# Mutations in a nanobody designed against kinesin light chain

A leucine flanked by three arginines marked the largely helical site on kinesin light chain from Pleosporales against which this nanobody was modelled. All structures were computed, and every reported effect rests on a prediction model's assessment of the interface, not on measurement.

Target: MLLEVLKKRKQILGEEHPDTISAMNNLANTLGDQGKLDESIAMLKNAYRKITVLLGNYHPHLKVVCANLTRRLLRRFAELFSQTPQDGEEELYQYTLSDFKQIFSSQHTSTILFTKLIADINAKTGLIK

Starting nanobody: QVQLVESGGGLVQPGGSLRLSCAASGFTFNNALFAWFRQAPGKEREGVSWLLVGENYITYVDSVKDRFTISRHNANNTVYLQMNMLKPEDTAIYYCAAIVWSPDDPYFTLALYWGQGTQVTVSS

Predicted starting complex, target first:
């Protein structure tokens, strides 16, 4: 149903119409609630790129997409971190940091702050020797 | 000012129970990933349990999965860790941590905060 709504909006309004982007966000939320985390993140990444290119960095839709994307990336972080913590725990953080860097520029405050979060976790846990 | 204040630690016999609390203030409770960490003497700090409040997502490391329960109380902005069937190897300082963001920030700035810790000692 939501996938069919998205397909119709793409055909009628185009892939870059704000209503098409809103449908992408709604489908991504449903996918995340169903545990399809990678598909949800991919769709939110796509929506983020379209909003920033077409509508600008201050568009209200960006706030909603970024909030949803942040929650999904944090869920991925928690899933990876709860598995067997080991000397390679920095690798788990680098996987999540790679997602932030792919989605956001290196100058984006979220990337800078996530980099600082990794450093603080490493300092508190002793993972960086 | 964001604050995380742990309480509920103490001395308990093996097989006993404790309930830790983490009272949170200074941010929107639903916009947080809470975690409990612990640090045993001479060991590195390790994660124990995680709660992503807005998604009701909870996970645990395998060693505590059947004994510990993370929960929350939204009205008082508090996260709990119920620890049952405690063992001597659970002896540690337990820390509450939170990754938070603001729903009003278009860049959704992330910040990490730590509590000061509460001691749990399990000995006969």
């Amino acid at each position: 149903m939501l996938l069919e709504v998205l397909k119709k909006r793409k055909q009628i309004l185009g892939e870059e119409h704000p209503d098409t982007i809103s449908a992408m966000n709604n489908l991504a939320n449903t996918l995340g609630d169903q545990g399809k985390l990678d598909e949800s993140i991919a769709m939110l990444k796509n929506a983020y790129r379209k909003i920033t290119v077409l509508l600008g960095n201050y568009h209200p839709h960006l706030k909603v997409v970024c909030a949803n994307l942040t929650r999904r990336l944090l869920r991925r972080f928690a899933e990876l971190f709860s598995q067997t913590p080991q000397d390679g725990e920095e690798e788990l953080y680098q996987y999540t940091l790679s997602d932030f860097k792919q989605i956001f520029s290196s100058q984006h405050t979220s990337t800078i702050l996530f980099t600082k979060l990794i450093a603080d976790i490493n300092a508190k846990t002793g993972l960086i020797k | 000012q964001v604050q995380l204040v742990e309480s509920g630690g103490g001395l308990v016999q093996p097989g006993g129970s404790l309930r830790l609390s983490c009272a949170a203030s200074g941010f929107t409770f639903n916009n947080a990933l809470f975690a409990w960490f612990r640090q045993a003497p001479g060991k590195e700090r390790e994660g124990v349990s995680w709660l992503l409040v807005g998604e009701n997502y909870i996970t645990y490391v395998d060693s505590v999965k059947d004994r510990f329960t993370i929960s929350r109380h939204n009205a008082n902005n508090t996260v709990y860790l119920q620890m049952n069937m405690l063992k001597p190897e659970d002896t540690a300082i337990y820390y509450c941590a939170a990754i938070v963001w603001s729903p009003d920030d278009p860049y959704f700035t992330l910040a990490l905060y730590w509590g000061q810790g509460t001691q749990v000692t399990v000995s006969s």

Numbering runs sequentially along each chain and follows no antibody scheme. Mutations were always in the nanobody, and each design was compared with the template, the best design up to that point.

## 1. L110F

L110 in CDR3 rested against target T70 and F100. Its replacement was predicted to improve binding, and the design became the template. Phenylalanine kept both partners and added S110, L113, F114 and L117, suggesting that the ring filled a mostly hydrophobic pocket more completely.

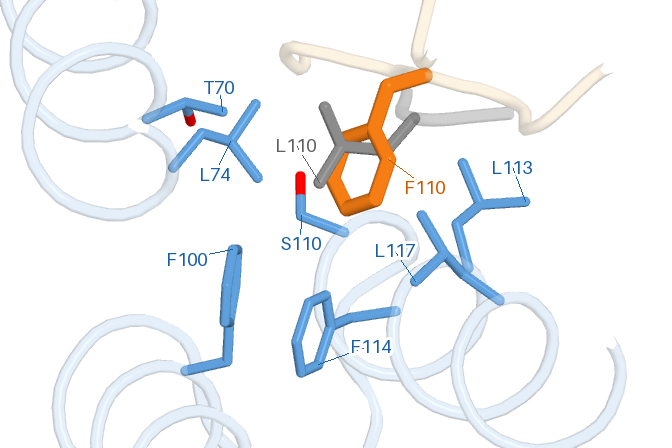
L110F with target T70, F100, L113, F114 and L117, showing the old side chain in gray, the new in orange and target residues in blue. These views use one predicted model apiece and draw its polar contacts as dashes; only those that persist from model to model count as bonds in the text.

## 2. I99T, W101F, F110W

Within CDR3, I99 touched target L74 and L117, W101 touched R71 and L74, and F110 occupied the pocket. The design scored far below the template, which was kept. No reliable pose emerged; added polarity at 99 or excess bulk at 110 may have contributed.

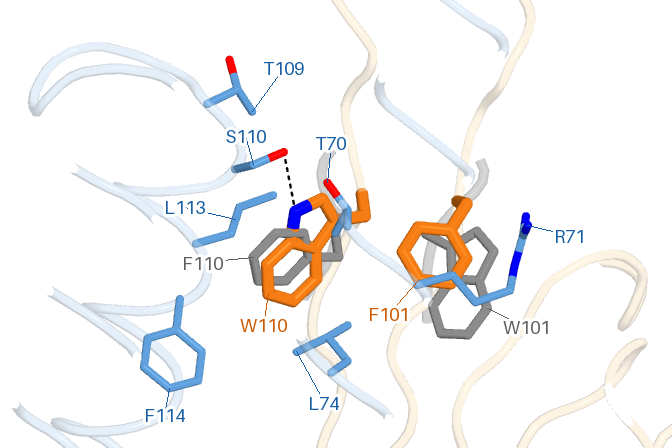
F110W and W101F with target T70, R71, L74 and F114.

## 3. Y57Q, D105W, Y107L

Y57 in CDR2 lay against target R75 and E79. In CDR3, D105 had no steady partner, and Y107 met target Y58 and H108. Predicted binding was reduced, so the mutations were dropped. The complex was too uncertain to show whether either lost ring or the added tryptophan was responsible.

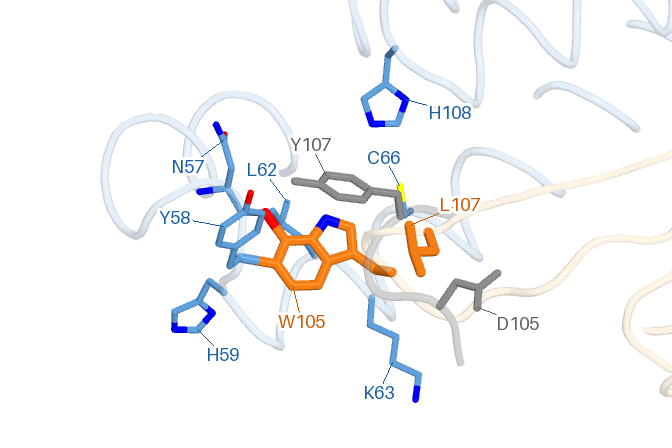
D105W and Y107L with target Y58, L62, K63 and H108.

## 4. E55V, I99W, W101Y

E55 in CDR2 formed salt bridges with target R72 and R75, while I99 and W101 shared target L74. The combination was expected to hurt considerably and was discarded. Its placement was unresolved, but loss of the acid and crowding at 99 were plausible causes.

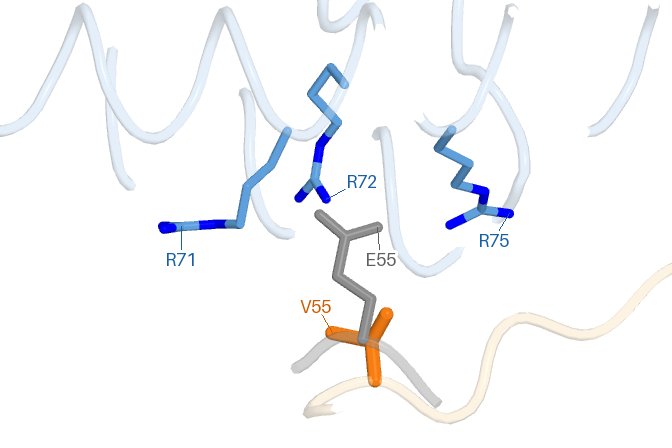
E55V, overlaid on the template's pose, with target R71, R72 and R75.

## 5. Y107P, F110L, L112P

Y107 contacted target Y58 and H108, F110 filled the pocket, and L112, also in CDR3, met target L117, D120 and I121. This design scored below the template and was set aside. Although no dependable pose was obtained, it reversed the earlier favorable mutation, and two prolines may have distorted the loop.

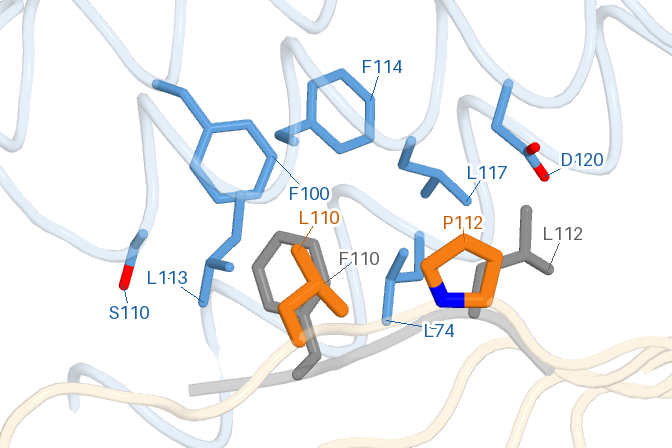
F110L and L112P with target F100, F114, L117 and D120.

## 6. E55N, F108Y, F110H

E55 paired with target arginines, and F110 sat in the pocket. F108 in CDR3 touched target C66, A67 and T70, with a backbone hydrogen bond to S110. Predicted binding fell sharply, and the template stood. The pose was uncertain; removing a charge while making two hydrophobic contacts more polar could have been costly.

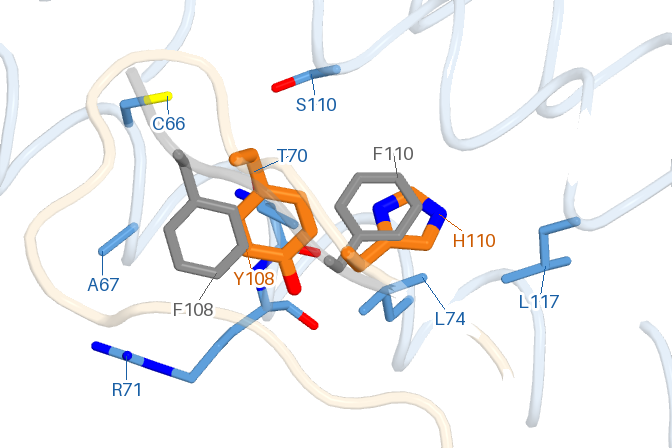
F108Y and F110H, overlaid on the template's pose, with target C66, T70, S110 and L117.

## 7. I99Y

I99 lay between target L74 and L117. This single mutation was predicted to impair binding severely, so isoleucine stayed. No trustworthy pose remained, perhaps because a large, polar-tipped ring could not fit between the leucines.

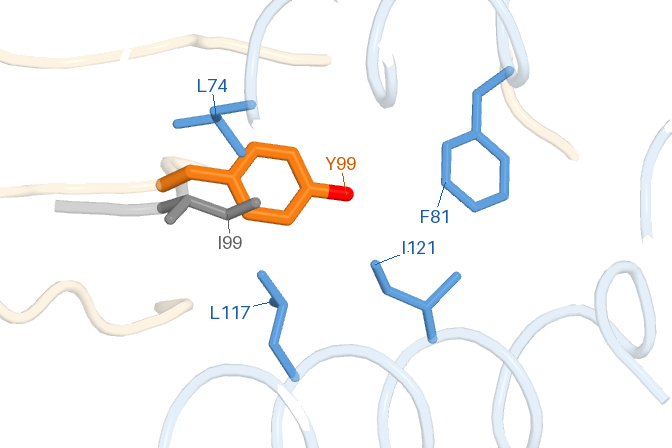
I99Y with target L74, F81, L117 and I121.

## 8. L33D, Y57E, P103I

L33 in CDR1 contacted target L74 and A78, Y57 met R75 and E79, and P103 in CDR3 grazed K63 and A67. The design scored well below the template and was abandoned. Without a credible pose the cause was unclear, though one new acid would have faced hydrophobic residues and the other target E79.

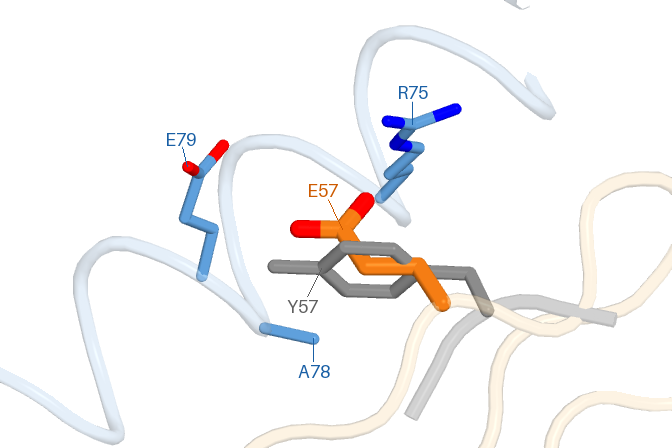
Y57E, overlaid on the template's pose, with target R75, A78 and E79.

## 9. Y57L, Y107S, F108V

Y57 covered target R75 and E79, Y107 met Y58 and H108, and F108 lay on C66, A67 and T70. Together the mutations were expected to hurt greatly, and none was retained. The model could not place the nanobody reliably, possibly because three rings were lost at once.

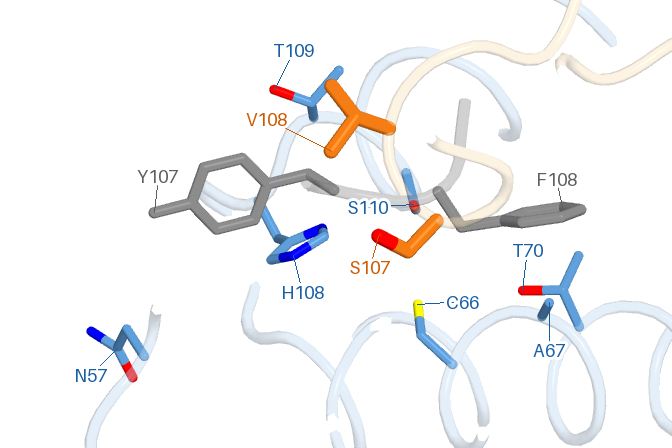
Y107S and F108V, overlaid on the template's pose, with target C66, T70 and H108.

## 10. L52Y, D104E, F110Q

L52 in CDR2 touched target R75, D104 in CDR3 formed a salt bridge with K63, and F110 occupied the pocket. Predicted binding was much reduced, leaving the template unchanged. No firm pose resulted. A polar amide in the pocket and extra bulk at 52 were both possible reasons.

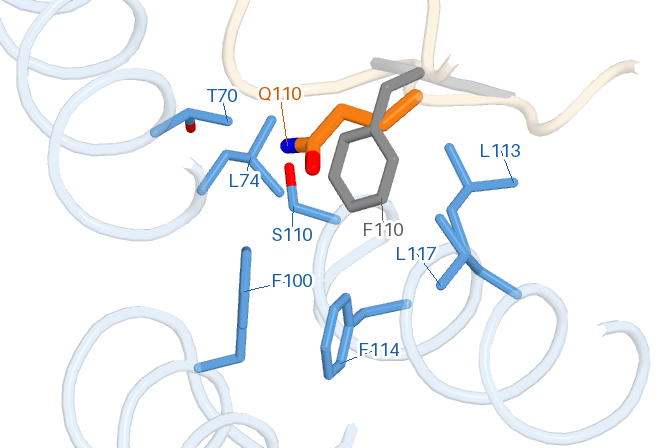
F110Q, overlaid on the template's pose, with target F100, L113, F114 and L117.

## 11. E55D

E55 bridged target R72 and R75. The shorter acid scored above the template and was adopted. D55 retained the salt bridge to R72 but not to R75, so the contacts did not explain the gain; aspartate may have held the charge with less flexibility.

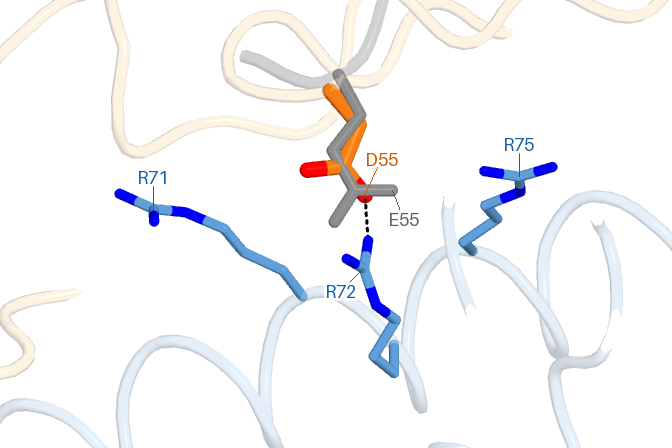
E55D with target R71, R72 and R75.

## 12. Y57F, W101Y, F108T

Y57 contacted target R75 and E79, W101 met R71 and L74, and F108 touched C66 and T70. Predicted binding was improved, and all three mutations entered the template. F57 additionally reached target A78 and Y101 reached T70, while T108 hydrogen-bonded to T70 and preserved the backbone bond to S110.

Nanobody P103 and D105 also gained contacts, although framework W114 lost its hydrogen bond to target D120. CDR3 may have settled more closely, but no single mutation could be credited.

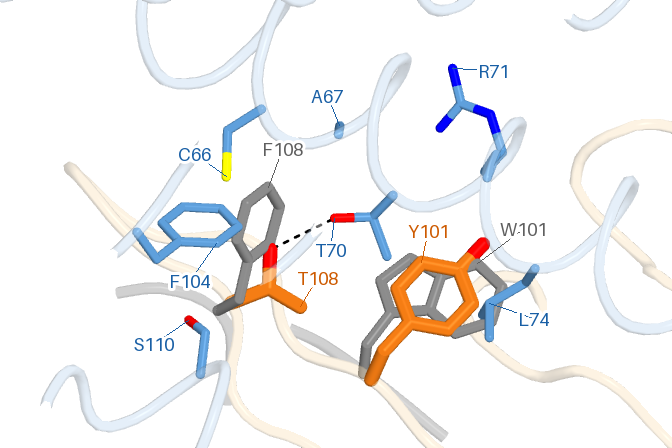
F108T and W101Y with target C66, T70, R71 and L74.

## 13. I99V, Y107V, T108S

In the new template, I99 touched target F77 and L117, Y107 met H108 and T109, and T108 hydrogen-bonded to T70. The design scored far below it and was discarded. V99 contacted target L74 and L117, V107 kept only H108, and S108 preserved the hydrogen bonds. Nanobody P103 and D105 lost packing contacts, suggesting that three smaller side chains loosened the loop's fit.

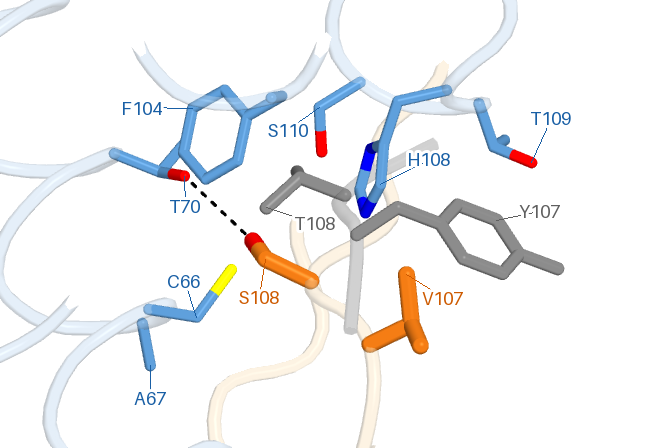
T108S and Y107V with target T70, H108, T109 and S110.

## 14. L52F

L52 nestled among target R71, L74 and R75. The mutation was expected to hurt and was not kept. F52 touched only R75, and nanobody L33, W50 and Y101 each lost a contact, as though the ring had pushed the surfaces apart.

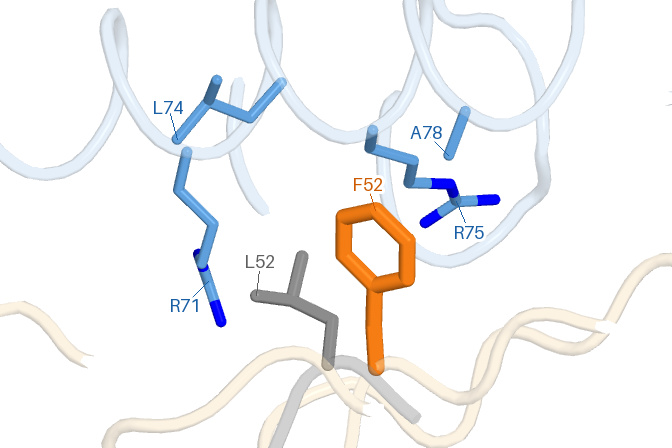
L52F with target R71, L74, R75 and A78.

## 15. D55N, P106T, Y107I

D55 formed salt bridges with target R71 and R72. P106 in CDR3 touched target N57 and bonded through its backbone to Y48, while Y107 met H108 and T109. These mutations were predicted to impair binding, and the template remained. N55 only brushed the target, T106 touched L62 instead, and I107 kept only T109. Lost charge pairing and a rearranged CDR3 probably shared responsibility.

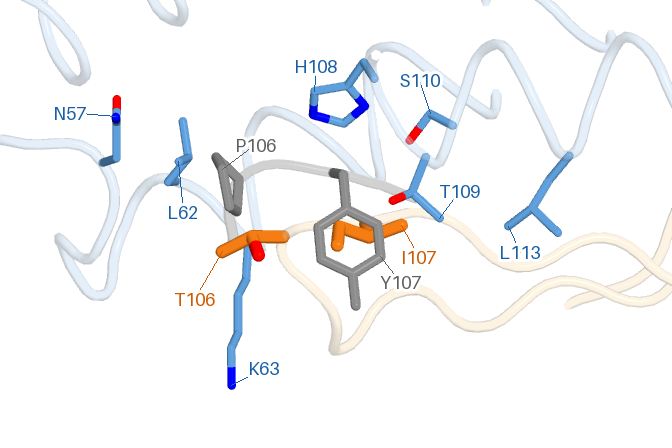
P106T and Y107I with target N57, L62, H108 and T109.

## 16. G54S, T108L, L112I

G54 in CDR2 barely reached target R71, T108 hydrogen-bonded to T70, and L112 lay on L117, D120 and I121. The combination was expected to help and became the template. S54 hydrogen-bonded to target R71, and I112 kept the same partners. L108 gave up T70 for C66, L69, F100, F104 and S110, retaining the backbone bond. Filling this hydrophobic recess was a plausible benefit, though its contribution was not isolated.

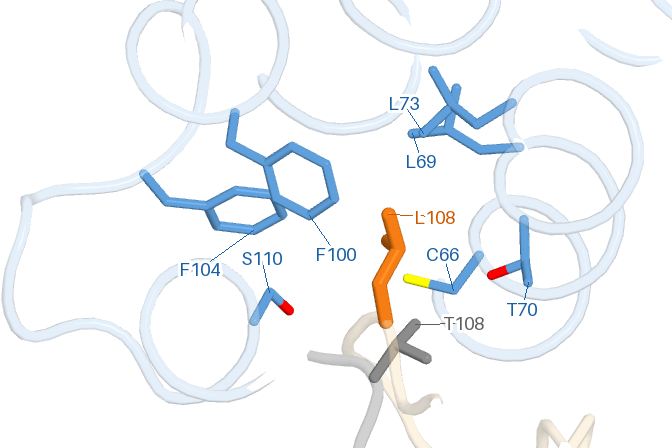
T108L with target C66, L69, F100, F104 and S110.

## 17. L52V, L108F, T109W

L52 contacted target R71, L74 and R75, L108 filled the recess, and T109 in CDR3 touched target L113. Predicted binding dropped steeply, and the mutations were dropped. V52 kept only R75, F108 lay on A67 and T70 without the backbone bond, and W109 scarcely met L113. The ring at 108 apparently could not enter the recess, although the other mutations may also have mattered.

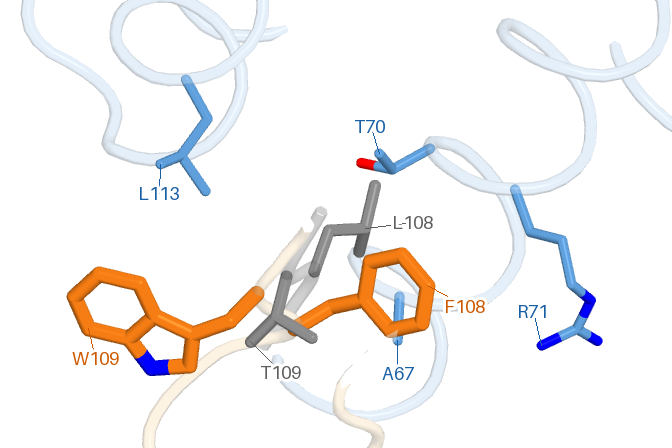
L108F and T109W, with the template laid onto the new pose, beside target A67, T70 and L113.

## 18. L52V

L52 again began against target R71, L74 and R75. Alone, this mutation scored far below the template, so leucine stayed. V52 touched only L74, and nanobody T59 lost its contact with target A78 and its hydrogen bond to S82. Valine seemed too short where phenylalanine had seemed too bulky. This mutation could also account for much of the preceding design's decline.

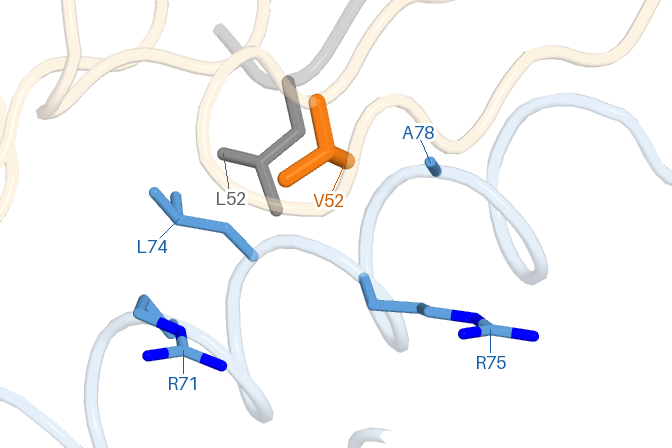
L52V with target R71, L74, R75 and A78.

## What the predictions favored

Design 16 was the best overall, differing from the start by G54S, E55D, Y57F, W101Y, F108L, L110F and L112I. It scored far above the starting nanobody, with a moderately confident predicted interface.

Final nanobody: QVQLVESGGGLVQPGGSLRLSCAASGFTFNNALFAWFRQAPGKEREGVSWLLVSDNFITYVDSVKDRFTISRHNANNTVYLQMNMLKPEDTAIYYCAAIVYSPDDPYLTFAIYWGQGTQVTVSS

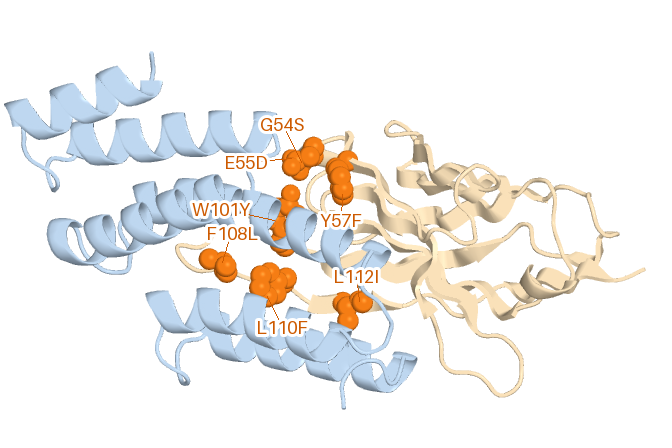
The final complex, with the target pale blue, the nanobody pale orange and mutated side chains as orange spheres.

The predictions favored closely fitted hydrophobic side chains in CDR3: phenylalanine at 110 against target F100, F114 and L117, isoleucine at 99 between L74 and L117, and leucine at 108 in the recess by L69 and F104. At the target's arginines, they favored leucine at nanobody position 52 and aspartate at 55, with serine at 54 and rings at 57 and 101. Support for the choices at 54, 57, 101 and 108 came only from combined mutations.

The clearest changes to avoid were tyrosine at 99 and either phenylalanine or valine at 52, each predicted to impair binding alone. Replacing F110 or Y107, or neutralizing position 55, also always accompanied lower predicted binding, though only alongside other mutations.